# Shaping an antibody interface against a RelE/StbE family toxin

The target was a RelE/StbE family addiction module toxin from Parabacteroides.

Target sequence: MEIVWSSFATEGLFSILEYVETDFGSRVSQRVYTDIMGYIETLTKFPNLGIHDDIFSTETLEVRYLLCKQNIIYYLIYKETIYLLSIANSNQSSDRIRKVIADYLRLYK

Starting antibody Fv, numbered sequentially along each chain: VH: EVQLEESGPELVKPGASVKISCKASGYFFPVYQLNWLRQKPGQGLEWIGWVRAGFINYNEKFKDKATLTADTSSSIVYMHLSSLTSDDNAVYFCTRHRQHGGFDYWGEGTLLTVSS VL: DILMTQTPLSLPVSLGDQASISCRSSQSLINYYGYNRLEWYLQKPGQSPTLLIYKGSNRHSGVPDRFSGSGSGTDFTLKISRVEAEDLGVYYCFQSVSSPYTFGAGTKLEVK

Predicted complex (target, then binder):
Amino acid sequence: MEIVWSSFATEGLFSILEYVETDFGSRVSQRVYTDIMGYIETLTKFPNLGIHDDIFSTETLEVRYLLCKQNIIYYLIYKETIYLLSIANSNQSSDRIRKVIADYLRLYK
Amino acid sequence: EVQLEESGPELVKPGASVKISCKASGYFFPVYQLNWLRQKPGQGLEWIGWVRAGFINYNEKFKDKATLTADTSSSIVYMHLSSLTSDDNAVYFCTRHRQHGGFDYWGEGTLLTVSS
Amino acid sequence: DILMTQTPLSLPVSLGDQASISCRSSQSLINYYGYNRLEWYLQKPGQSPTLLIYKGSNRHSGVPDRFSGSGSGTDFTLKISRVEAEDLGVYYCFQSVSSPYTFGAGTKLEVK
Repeated sequence: MEIVWSSFATEGLFSILEYVETDFGSRVSQRVYTDIMGYIETLTKFPNLGIHDDIFSTETLEVRYLLCKQNIIYYLIYKETIYLLSIANSNQSSDRIRKVIADYLRLYK
Repeated sequence: EVQLEESGPELVKPGASVKISCKASGYFFPVYQLNWLRQKPGQGLEWIGWVRAGFINYNEKFKDKATLTADTSSSIVYMHLSSLTSDDNAVYFCTRHRQHGGFDYWGEGTLLTVSS
Repeated sequence: DILMTQTPLSLPVSLGDQASISCRSSQSLINYYGYNRLEWYLQKPGQSPTLLIYKGSNRHSGVPDRFSGSGSGTDFTLKISRVEAEDLGVYYCFQSVSSPYTFGAGTKLEVK
């Protein structure tokens, strides 16, 4: 199954990695990168691996999330394609994440 | 220690192409945007584009002039400049951009001279 | 494209003076995370630029505390409380909130 990255998911991933490299060094940042990318690769084979998200899902769009340690990967499945909506540390504000997901979902009504 | 090592100065004829490089060391290469900037003699700075972990973003102004590629295994970013004219005379900088800190490390610049 | 307008373009000073440089953007520089994607750079003659300020007001490591950045959204200011000889050169503001990323035209800080 194909994966499409939203700009917010891309920015979220590299924001996490910058903070990890700053606070814990390049080896830890490389491990976090490899772990997250491994979870995303697993979604290409098992797209329903994540937990169904009742808040953002609609009758036509199924939103799921996957926990990678302290990081949350929000995605949806639409027409046999996985759309990565957000990648964020669990300590980030849920209001900001909700707003970005809601804005993204308006484009795919 | 973070270092960005640019390839040396280039002297080329009009109509030619050139490929300049930036080798990064001292950090986990995919984490940060590696950017190319242009500065014409006596002028300001222009953003050309960046590469990060297989993602590429171009200034539309340069999309037909510049092609960015990367060799992740060797931590090198390349910029191919095509159809060169005297308008391309400039110093070309590579620099690392952090989302939470700006352009914190710079190469020394690659002088490109296009002469008839 | 976001237009970045610096004023003044040339700023003659005596050493020890305070200097103030303005940067105004045609659009808000606040990103999804709520911070300003605005940076200030100094380029001394014959050198690569160096980072002074990021996120509008944060000093980069090693930058003297006589440099300060302020402002938000579309209106930003760089201040130098006491200009020293090493501060002379061209100052640029820069935005990375929207592609294409853009610089101001520069402000040349010079003696007299």

All structures and binding effects described here came from computation, not measurement.

## The first heavy and light loops

The first mutant combined heavy Y to V at position 27 and R to N at 98 with light Y to N at 32 and K to H at 55. Light Y32 had rested on target F8 and V100, while the others only grazed the target. This variant was predicted to bind far worse than the starting design, which remained the parent sequence. No reliable binding arrangement emerged to explain why.

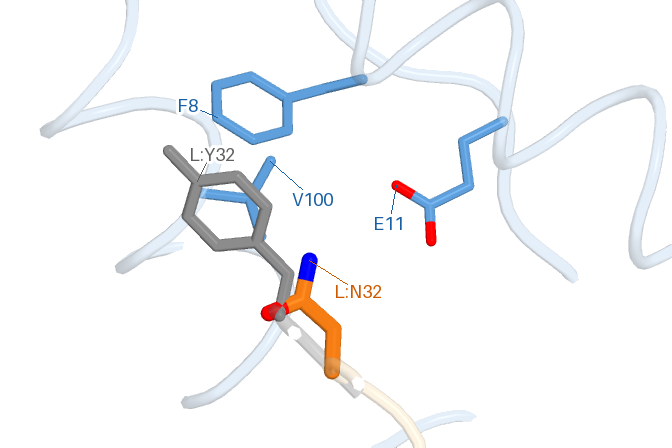
Light Y to N at position 32, with the old side chain gray, the new one orange, and target F8, E11 and V100 blue. Here and below, any dashes link polar atoms that lie close in one sampled model; the text counts only contacts that most of the models share.

Next came heavy Y to S at position 27, P to Y at 30, Y to R at 32 and R to H at 52. Heavy Y32 had hydrogen-bonded to target E21, and heavy R52 had leaned on target F14. Predicted affinity went sharply down. The antibody could not be placed with confidence, leaving the cause unresolved.

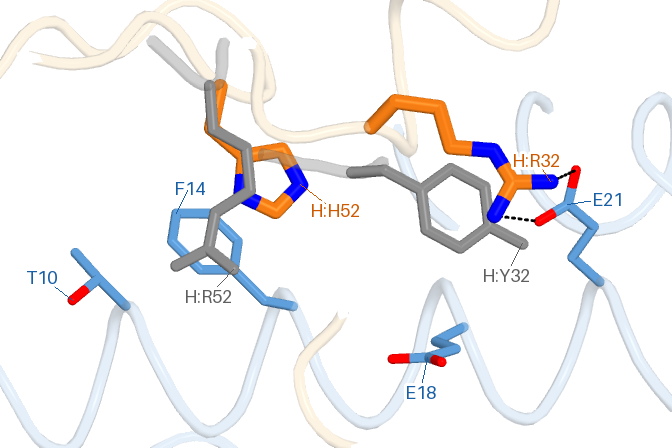
Heavy Y to R at position 32 and R to H at 52, with target F14, E18 and E21.

Heavy Y to R at position 27, Y to L at 32 and F to Y at 55 accompanied light G to L at 34. Heavy Y32 had touched target E18 and E21, and heavy F55 had covered target W5, T10 and F14. Swapping these in left a weaker predicted binder. Heavy R27 formed a salt bridge to target E21, but heavy L32 lost contact and Y55 merely brushed target W5. Lost aromatic packing may have outweighed the new charge pair.

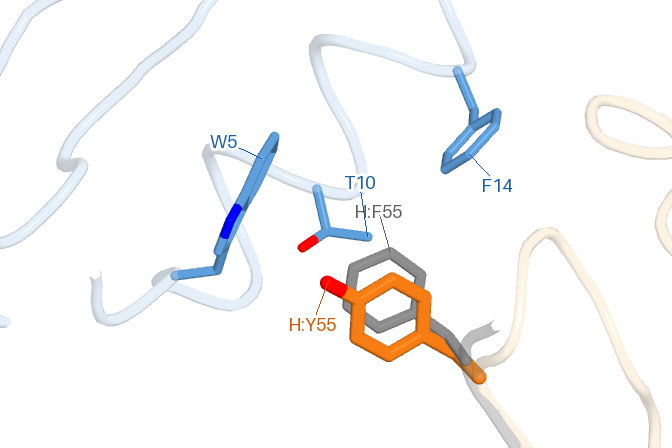
Heavy F to Y at position 55, with target W5, T10 and F14.

Heavy A to V at position 53 and light Y to W at 32 enlarged residues that had touched target F14 and target F8 and V100, respectively. The takeaway was that modelled binding deteriorated. Heavy V53 left target F14, and light W32 exchanged target V100 for D103, suggesting that extra bulk fitted poorly in at least one site.

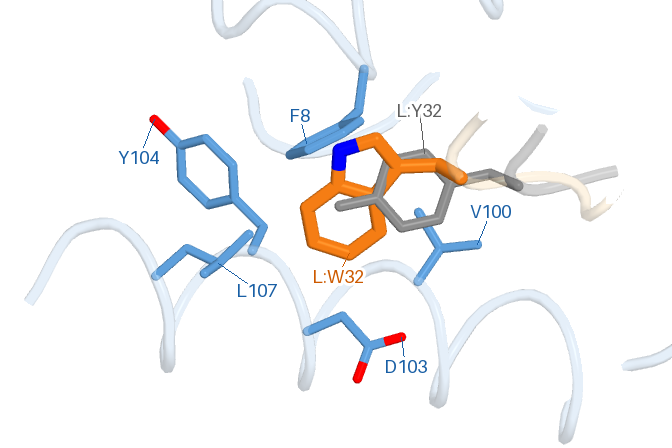
Light Y to W at position 32, with target F8, V100 and D103.

## The helical face around target E18

Another mutant carried heavy V to M at position 31, Y to A at 32, R to V at 52 and H to Q at 100. The old residues had lined the target from F14 to E21. Judged against the parent sequence, these edits conferred greatly diminished predicted binding. Stripping two rings from this face may have mattered, but there was no dependable structure to inspect.

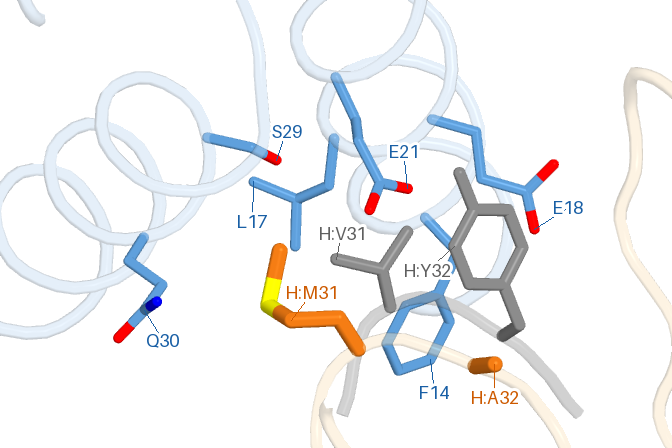
Heavy V to M at position 31 and Y to A at 32, with target L17, E18 and E21.

Heavy F to N at position 28, V to R at 31, F to S at 55 and H to T at 100 followed. Heavy F28 had lain across target S26, S29, Q30 and Y33, and heavy V31 against target L17 and E18. Given these edits, the antibody was expected to bind far worse. Its placement was uncertain, plausibly because three hydrophobic contact residues had become polar or charged.

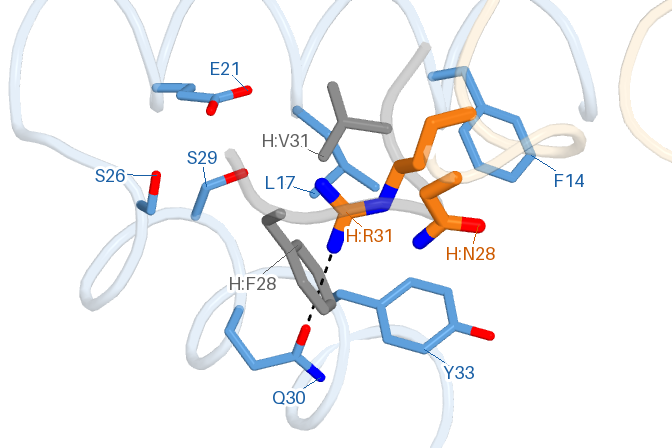
Heavy V to R at position 31 and F to N at 28, with target L17, E21 and Y33.

Heavy V to H at position 31, Y to A at 32 and R to H at 98 were joined by light G to Q at 34. The first two sites had together covered target L17, E18 and E21, while the others made glancing contacts. This variant bound far worse in the prediction. No trustworthy complex emerged, so the loss could not be traced to a contact.

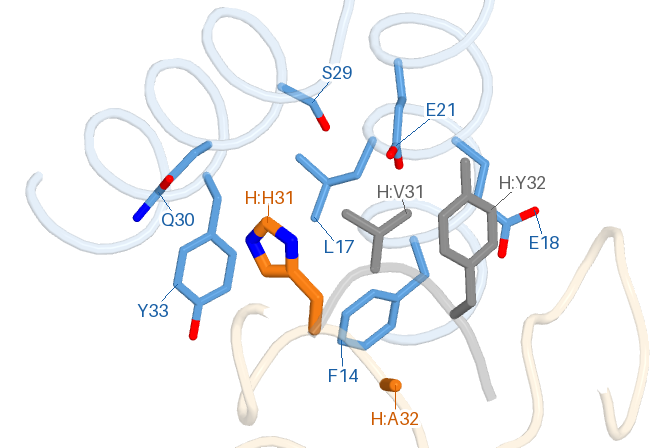
Heavy V to H at position 31 and Y to A at 32, with target L17, E18 and E21.

Heavy Q to Y at position 99 was paired with light Y to K at 32. The glutamine had sat against target S15, and the tyrosine against target F8 and V100. Computed affinity went down. Heavy Y99 added target E11 and light K32 kept the old partners, but light Y33 stopped packing against target R96. The contacts did not clearly explain the decline.

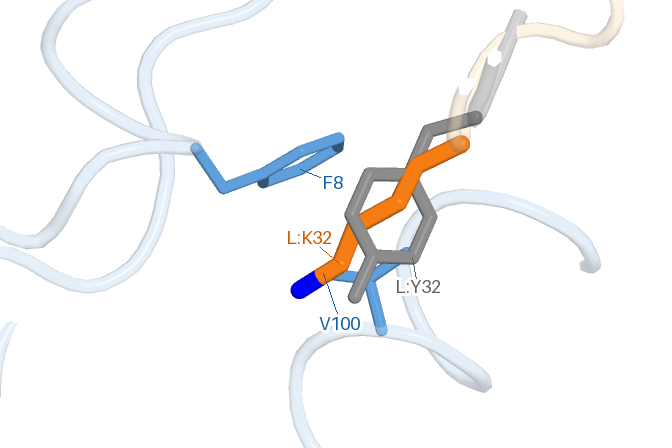
Light Y to K at position 32, with target F8 and V100.

## The surface around target W5 and F14

Still on the starting design, the next mutant took heavy R to Q at position 52 and G to F at 54. The arginine had touched target F14, and the glycine had no steady partner. The swaps left a stronger predicted binder, which became the parent sequence. Heavy Q52 kept target F14, and heavy F54 reached target W5 and M37, although heavy Y32 lost its hydrogen bond to target E21. Burying more hydrophobic surface probably helped, but neither edit was tested alone.

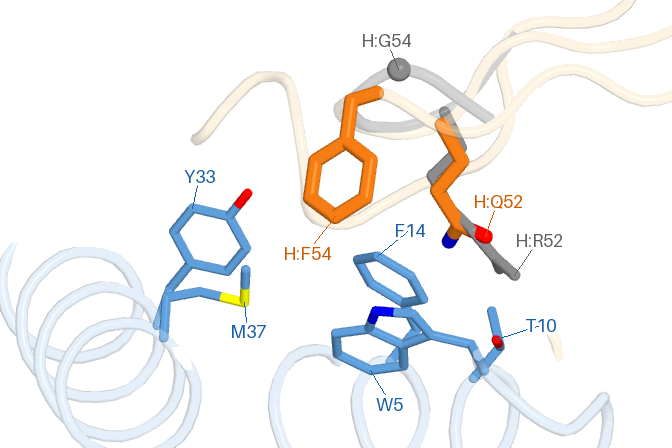
Heavy R to Q at position 52 and G to F at 54, with target W5, F14 and M37.

Heavy Y to H at position 32, F to R at 54, F to I at 55 and Q to Y at 99 came next. The two phenylalanines had covered target W5, T10, F14 and M37. The upshot was that predicted binding deteriorated. Heavy H32 hydrogen-bonded to target E21, but heavy R54 found no lasting partner, I55 lost target T10, and heavy F28 lost its backbone hydrogen bonds. A charge probably suited the nonpolar patch poorly.

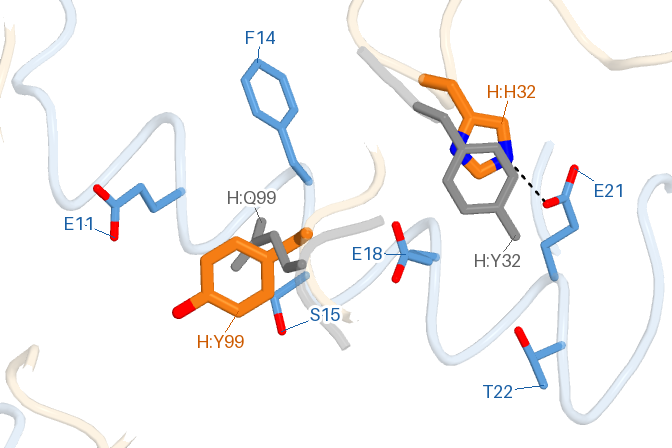
Heavy Q to Y at position 99 and Y to H at 32, with target E11, S15, E18 and E21.

Heavy F to M at position 55 replaced the ring against target W5, T10 and F14, while light G to L at 34 altered a residue skimming target R96. Against the parent sequence, the pair conferred diminished modelled binding. Both sites kept their partners, so the contacts offered no explanation, though a flexible methionine may have packed less snugly than a flat ring.

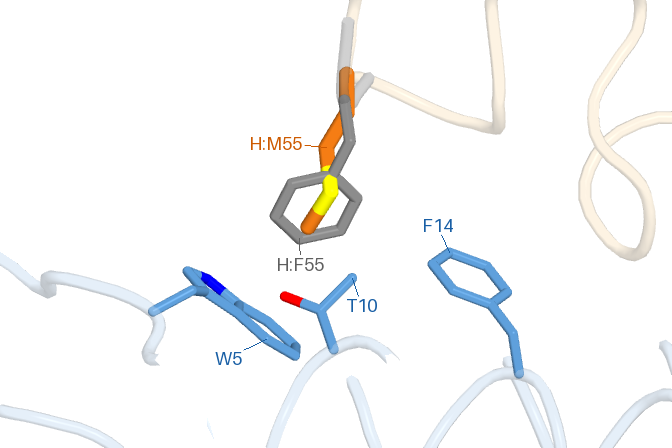
Heavy F to M at position 55, with target W5, T10 and F14.

Heavy Y to F at position 32 and Q to M at 99 came with light H to F at 60 and P to Q at 100. Heavy Y32 had touched target E18 and E21, and heavy Q99 target E11, S15 and E18; neither light residue had engaged the target. With these edits, the antibody was expected to bind better, and all four entered the parent sequence. Heavy F32 kept its contacts without a hydroxyl, and M99 lay along target E11, F14 and S15, retaining a backbone hydrogen bond to E18. That added packing may have helped, although the light edits, still out of contact, could have acted indirectly.

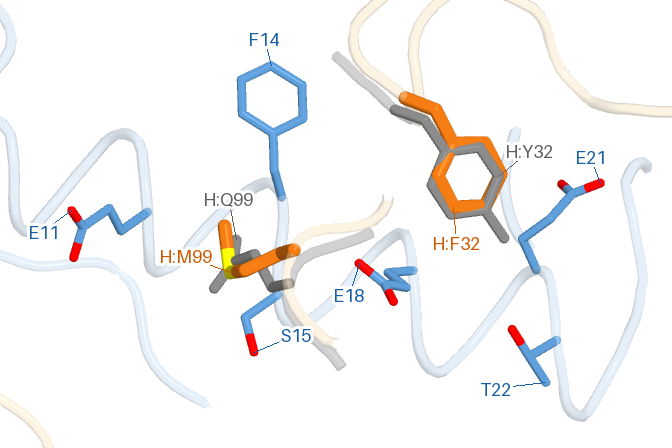
Heavy Q to M at position 99 and Y to F at 32, with target E11, F14, S15 and E21.

## The flanks at target Y33 and F8, and the face between

Heavy F to S at position 28, P to I at 30 and R to L at 98 accompanied light Y to M at 32. Heavy F28 and P30 had met target Y33, and heavy R98 now had a salt bridge to target E18. This mutant was predicted to bind far worse. Heavy S28 made new hydrogen bonds but lost target S29 and Y33, while heavy L98 could not keep the salt bridge. The new bonds apparently failed to compensate.

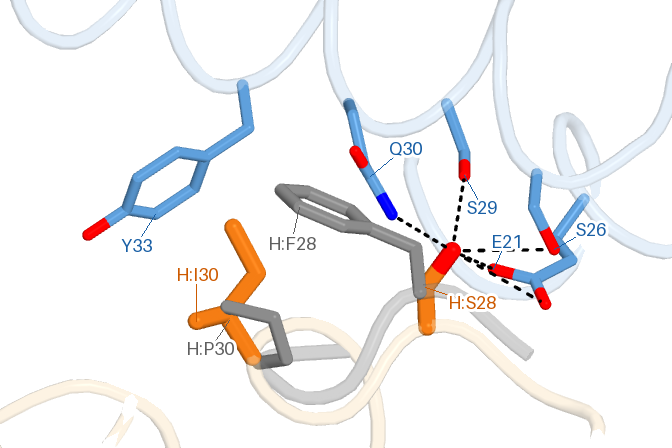
Heavy F to S at position 28 and P to I at 30, with target S26, Q30 and Y33.

Heavy F to W at position 28 and V to Y at 31 were combined with light Y to L at 32 and Y to F at 33. The heavy pair had touched target residues from L17 to Y33, and the light pair target F8 and R96. Predicted affinity dropped steeply. Heavy W28 lacked the earlier backbone hydrogen bonds, and light F33 left target R96. The larger heavy side chains may have displaced their loop.

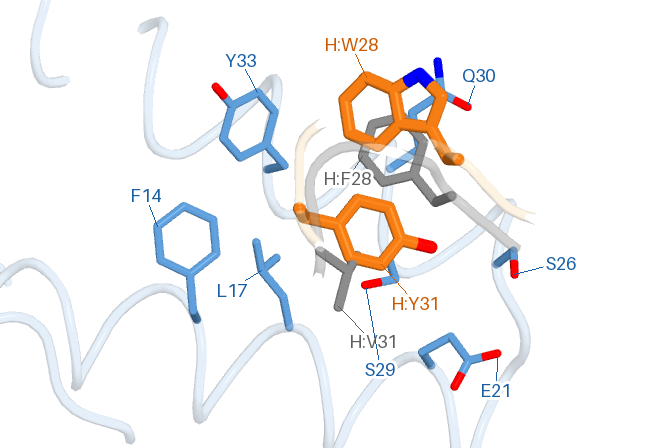
Heavy V to Y at position 31 and F to W at 28, with target L17, E21 and Y33.

The next edits were heavy F to S at position 32 and R to G at 98, plus light Y to P at 32 and Y to M at 33. The old side chains had engaged target E18, E21, F8 and R96. These swaps left a much weaker binder in the model. Heavy S32 lost contact, while heavy G98 and light P32 scarcely reached the target, probably being too short.

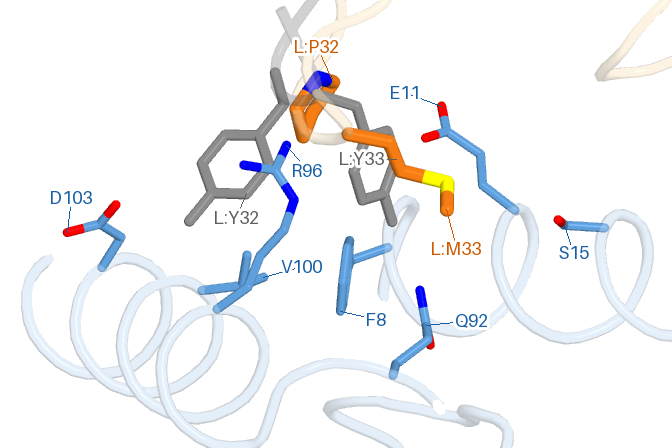
Light Y to M at position 33 and Y to P at 32, with target F8, E11 and R96.

Heavy F to K at position 32 and light Y to R at 32 replaced rings that had rested on target E18 and E21 and on target F8, respectively. On balance, computed binding deteriorated badly. Salt bridges formed to target E21 and E11, but heavy F28 and V31 lost contacts. Exposed charge pairs compete with water and probably could not repay the lost packing.

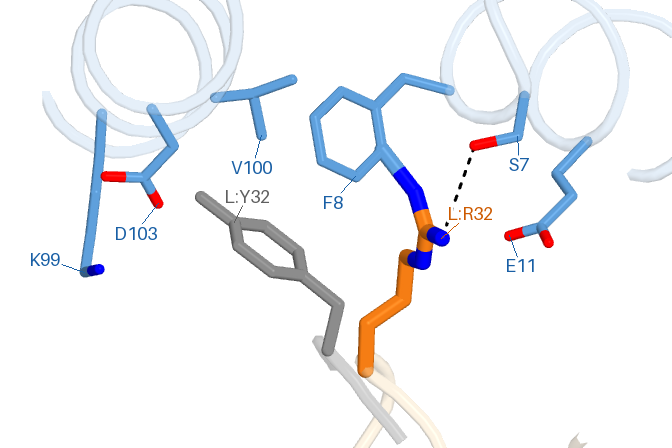
Light Y to R at position 32, with target F8 and E11.

Heavy Y to D at position 27, F to Y at 28 and Q to N at 52 joined light Y to F at 33. The last three sites had contacted target Y33, F14 and R96, respectively. Relative to the parent sequence, predicted binding was greatly diminished. Although three edits were chemically conservative, no credible complex remained to interpret.

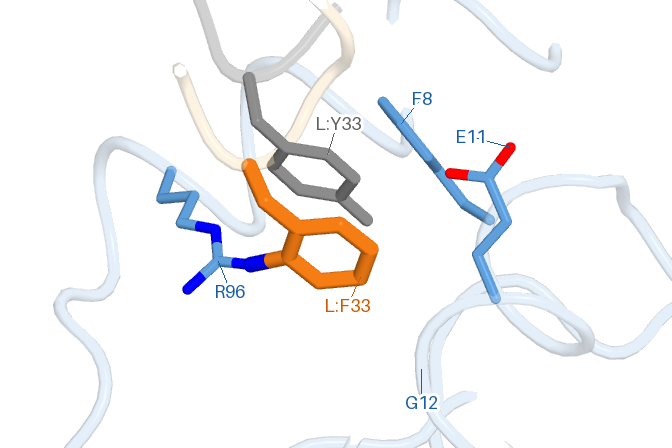
Light Y to F at position 33, with target F8, E11 and R96.

A further mutant carried heavy Q to E at position 33, H to R at 97, H to Y at 100 and G to I at 101. Only heavy H100 had engaged firmly, hydrogen-bonding to target S15 and E18. Given this set, the antibody was expected to bind better, and the edits were kept. Heavy R97 only grazed target E18 and heavy Y100 target S15, while the other two made no steady contact. The contacts did not explain the gain, which might have reflected a change in loop shape.

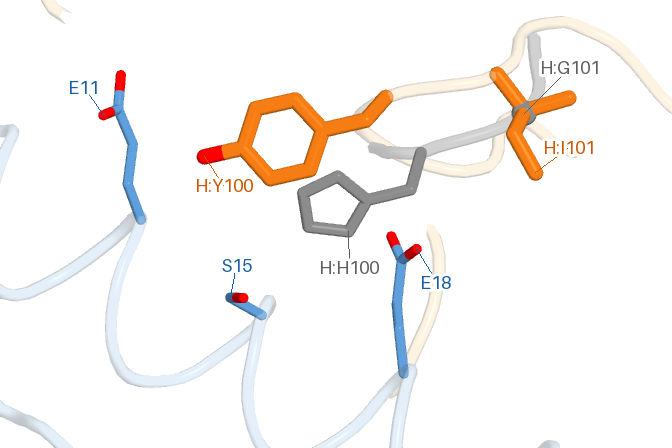
Heavy H to Y at position 100 and G to I at 101, with target E11, S15 and E18.

## The assembled interface

That last mutant was the best overall, with a confidently modelled interface and far better predicted binding than the start. It had acquired heavy F32, E33, Q52, F54, R97, M99, Y100 and I101, plus light F60 and Q100.

Final sequence: VH: EVQLEESGPELVKPGASVKISCKASGYFFPVFELNWLRQKPGQGLEWIGWVQAFFINYNEKFKDKATLTADTSSSIVYMHLSSLTSDDNAVYFCTRRRMYIGFDYWGEGTLLTVSS VL: DILMTQTPLSLPVSLGDQASISCRSSQSLINYYGYNRLEWYLQKPGQSPTLLIYKGSNRFSGVPDRFSGSGSGTDFTLKISRVEAEDLGVYYCFQSVSSQYTFGAGTKLEVK

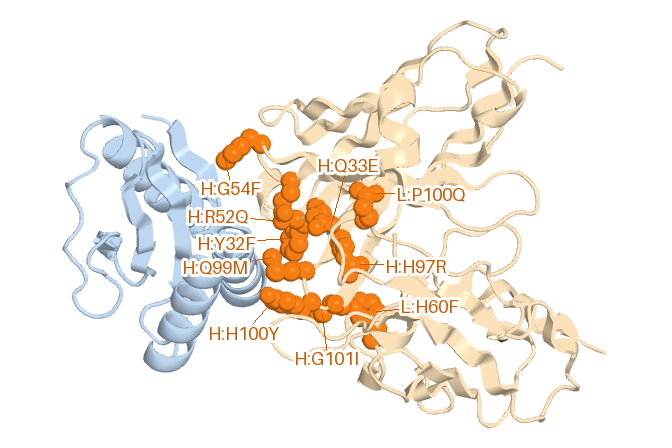
The whole final complex, with the target pale blue, the antibody pale orange, and side chains differing from the start as orange spheres.

The predictions favored aromatic and other nonpolar side chains laid across the target's helices and W5. Heavy F28 covered target S26, S29, Q30 and Y33 while making backbone hydrogen bonds. Compact heavy V31 and aromatic F32 met target L17, E18 and E21. Heavy Q52 and small A53 sat against target F14, with heavy F54 and F55 extending over target W5, T10 and M37. Heavy M99 ran along target E11, F14 and S15, and light Y32 and Y33 held target F8, R96, V100 and D103.

Because edits always came in groups, the cautions for single positions were inferences. The predictions disfavored mutants that replaced heavy F28, heavy F55 or either light tyrosine, enlarged heavy V31 or A53, or traded the six-membered rings at heavy 32 and 54 for small or charged side chains, even when new salt bridges formed.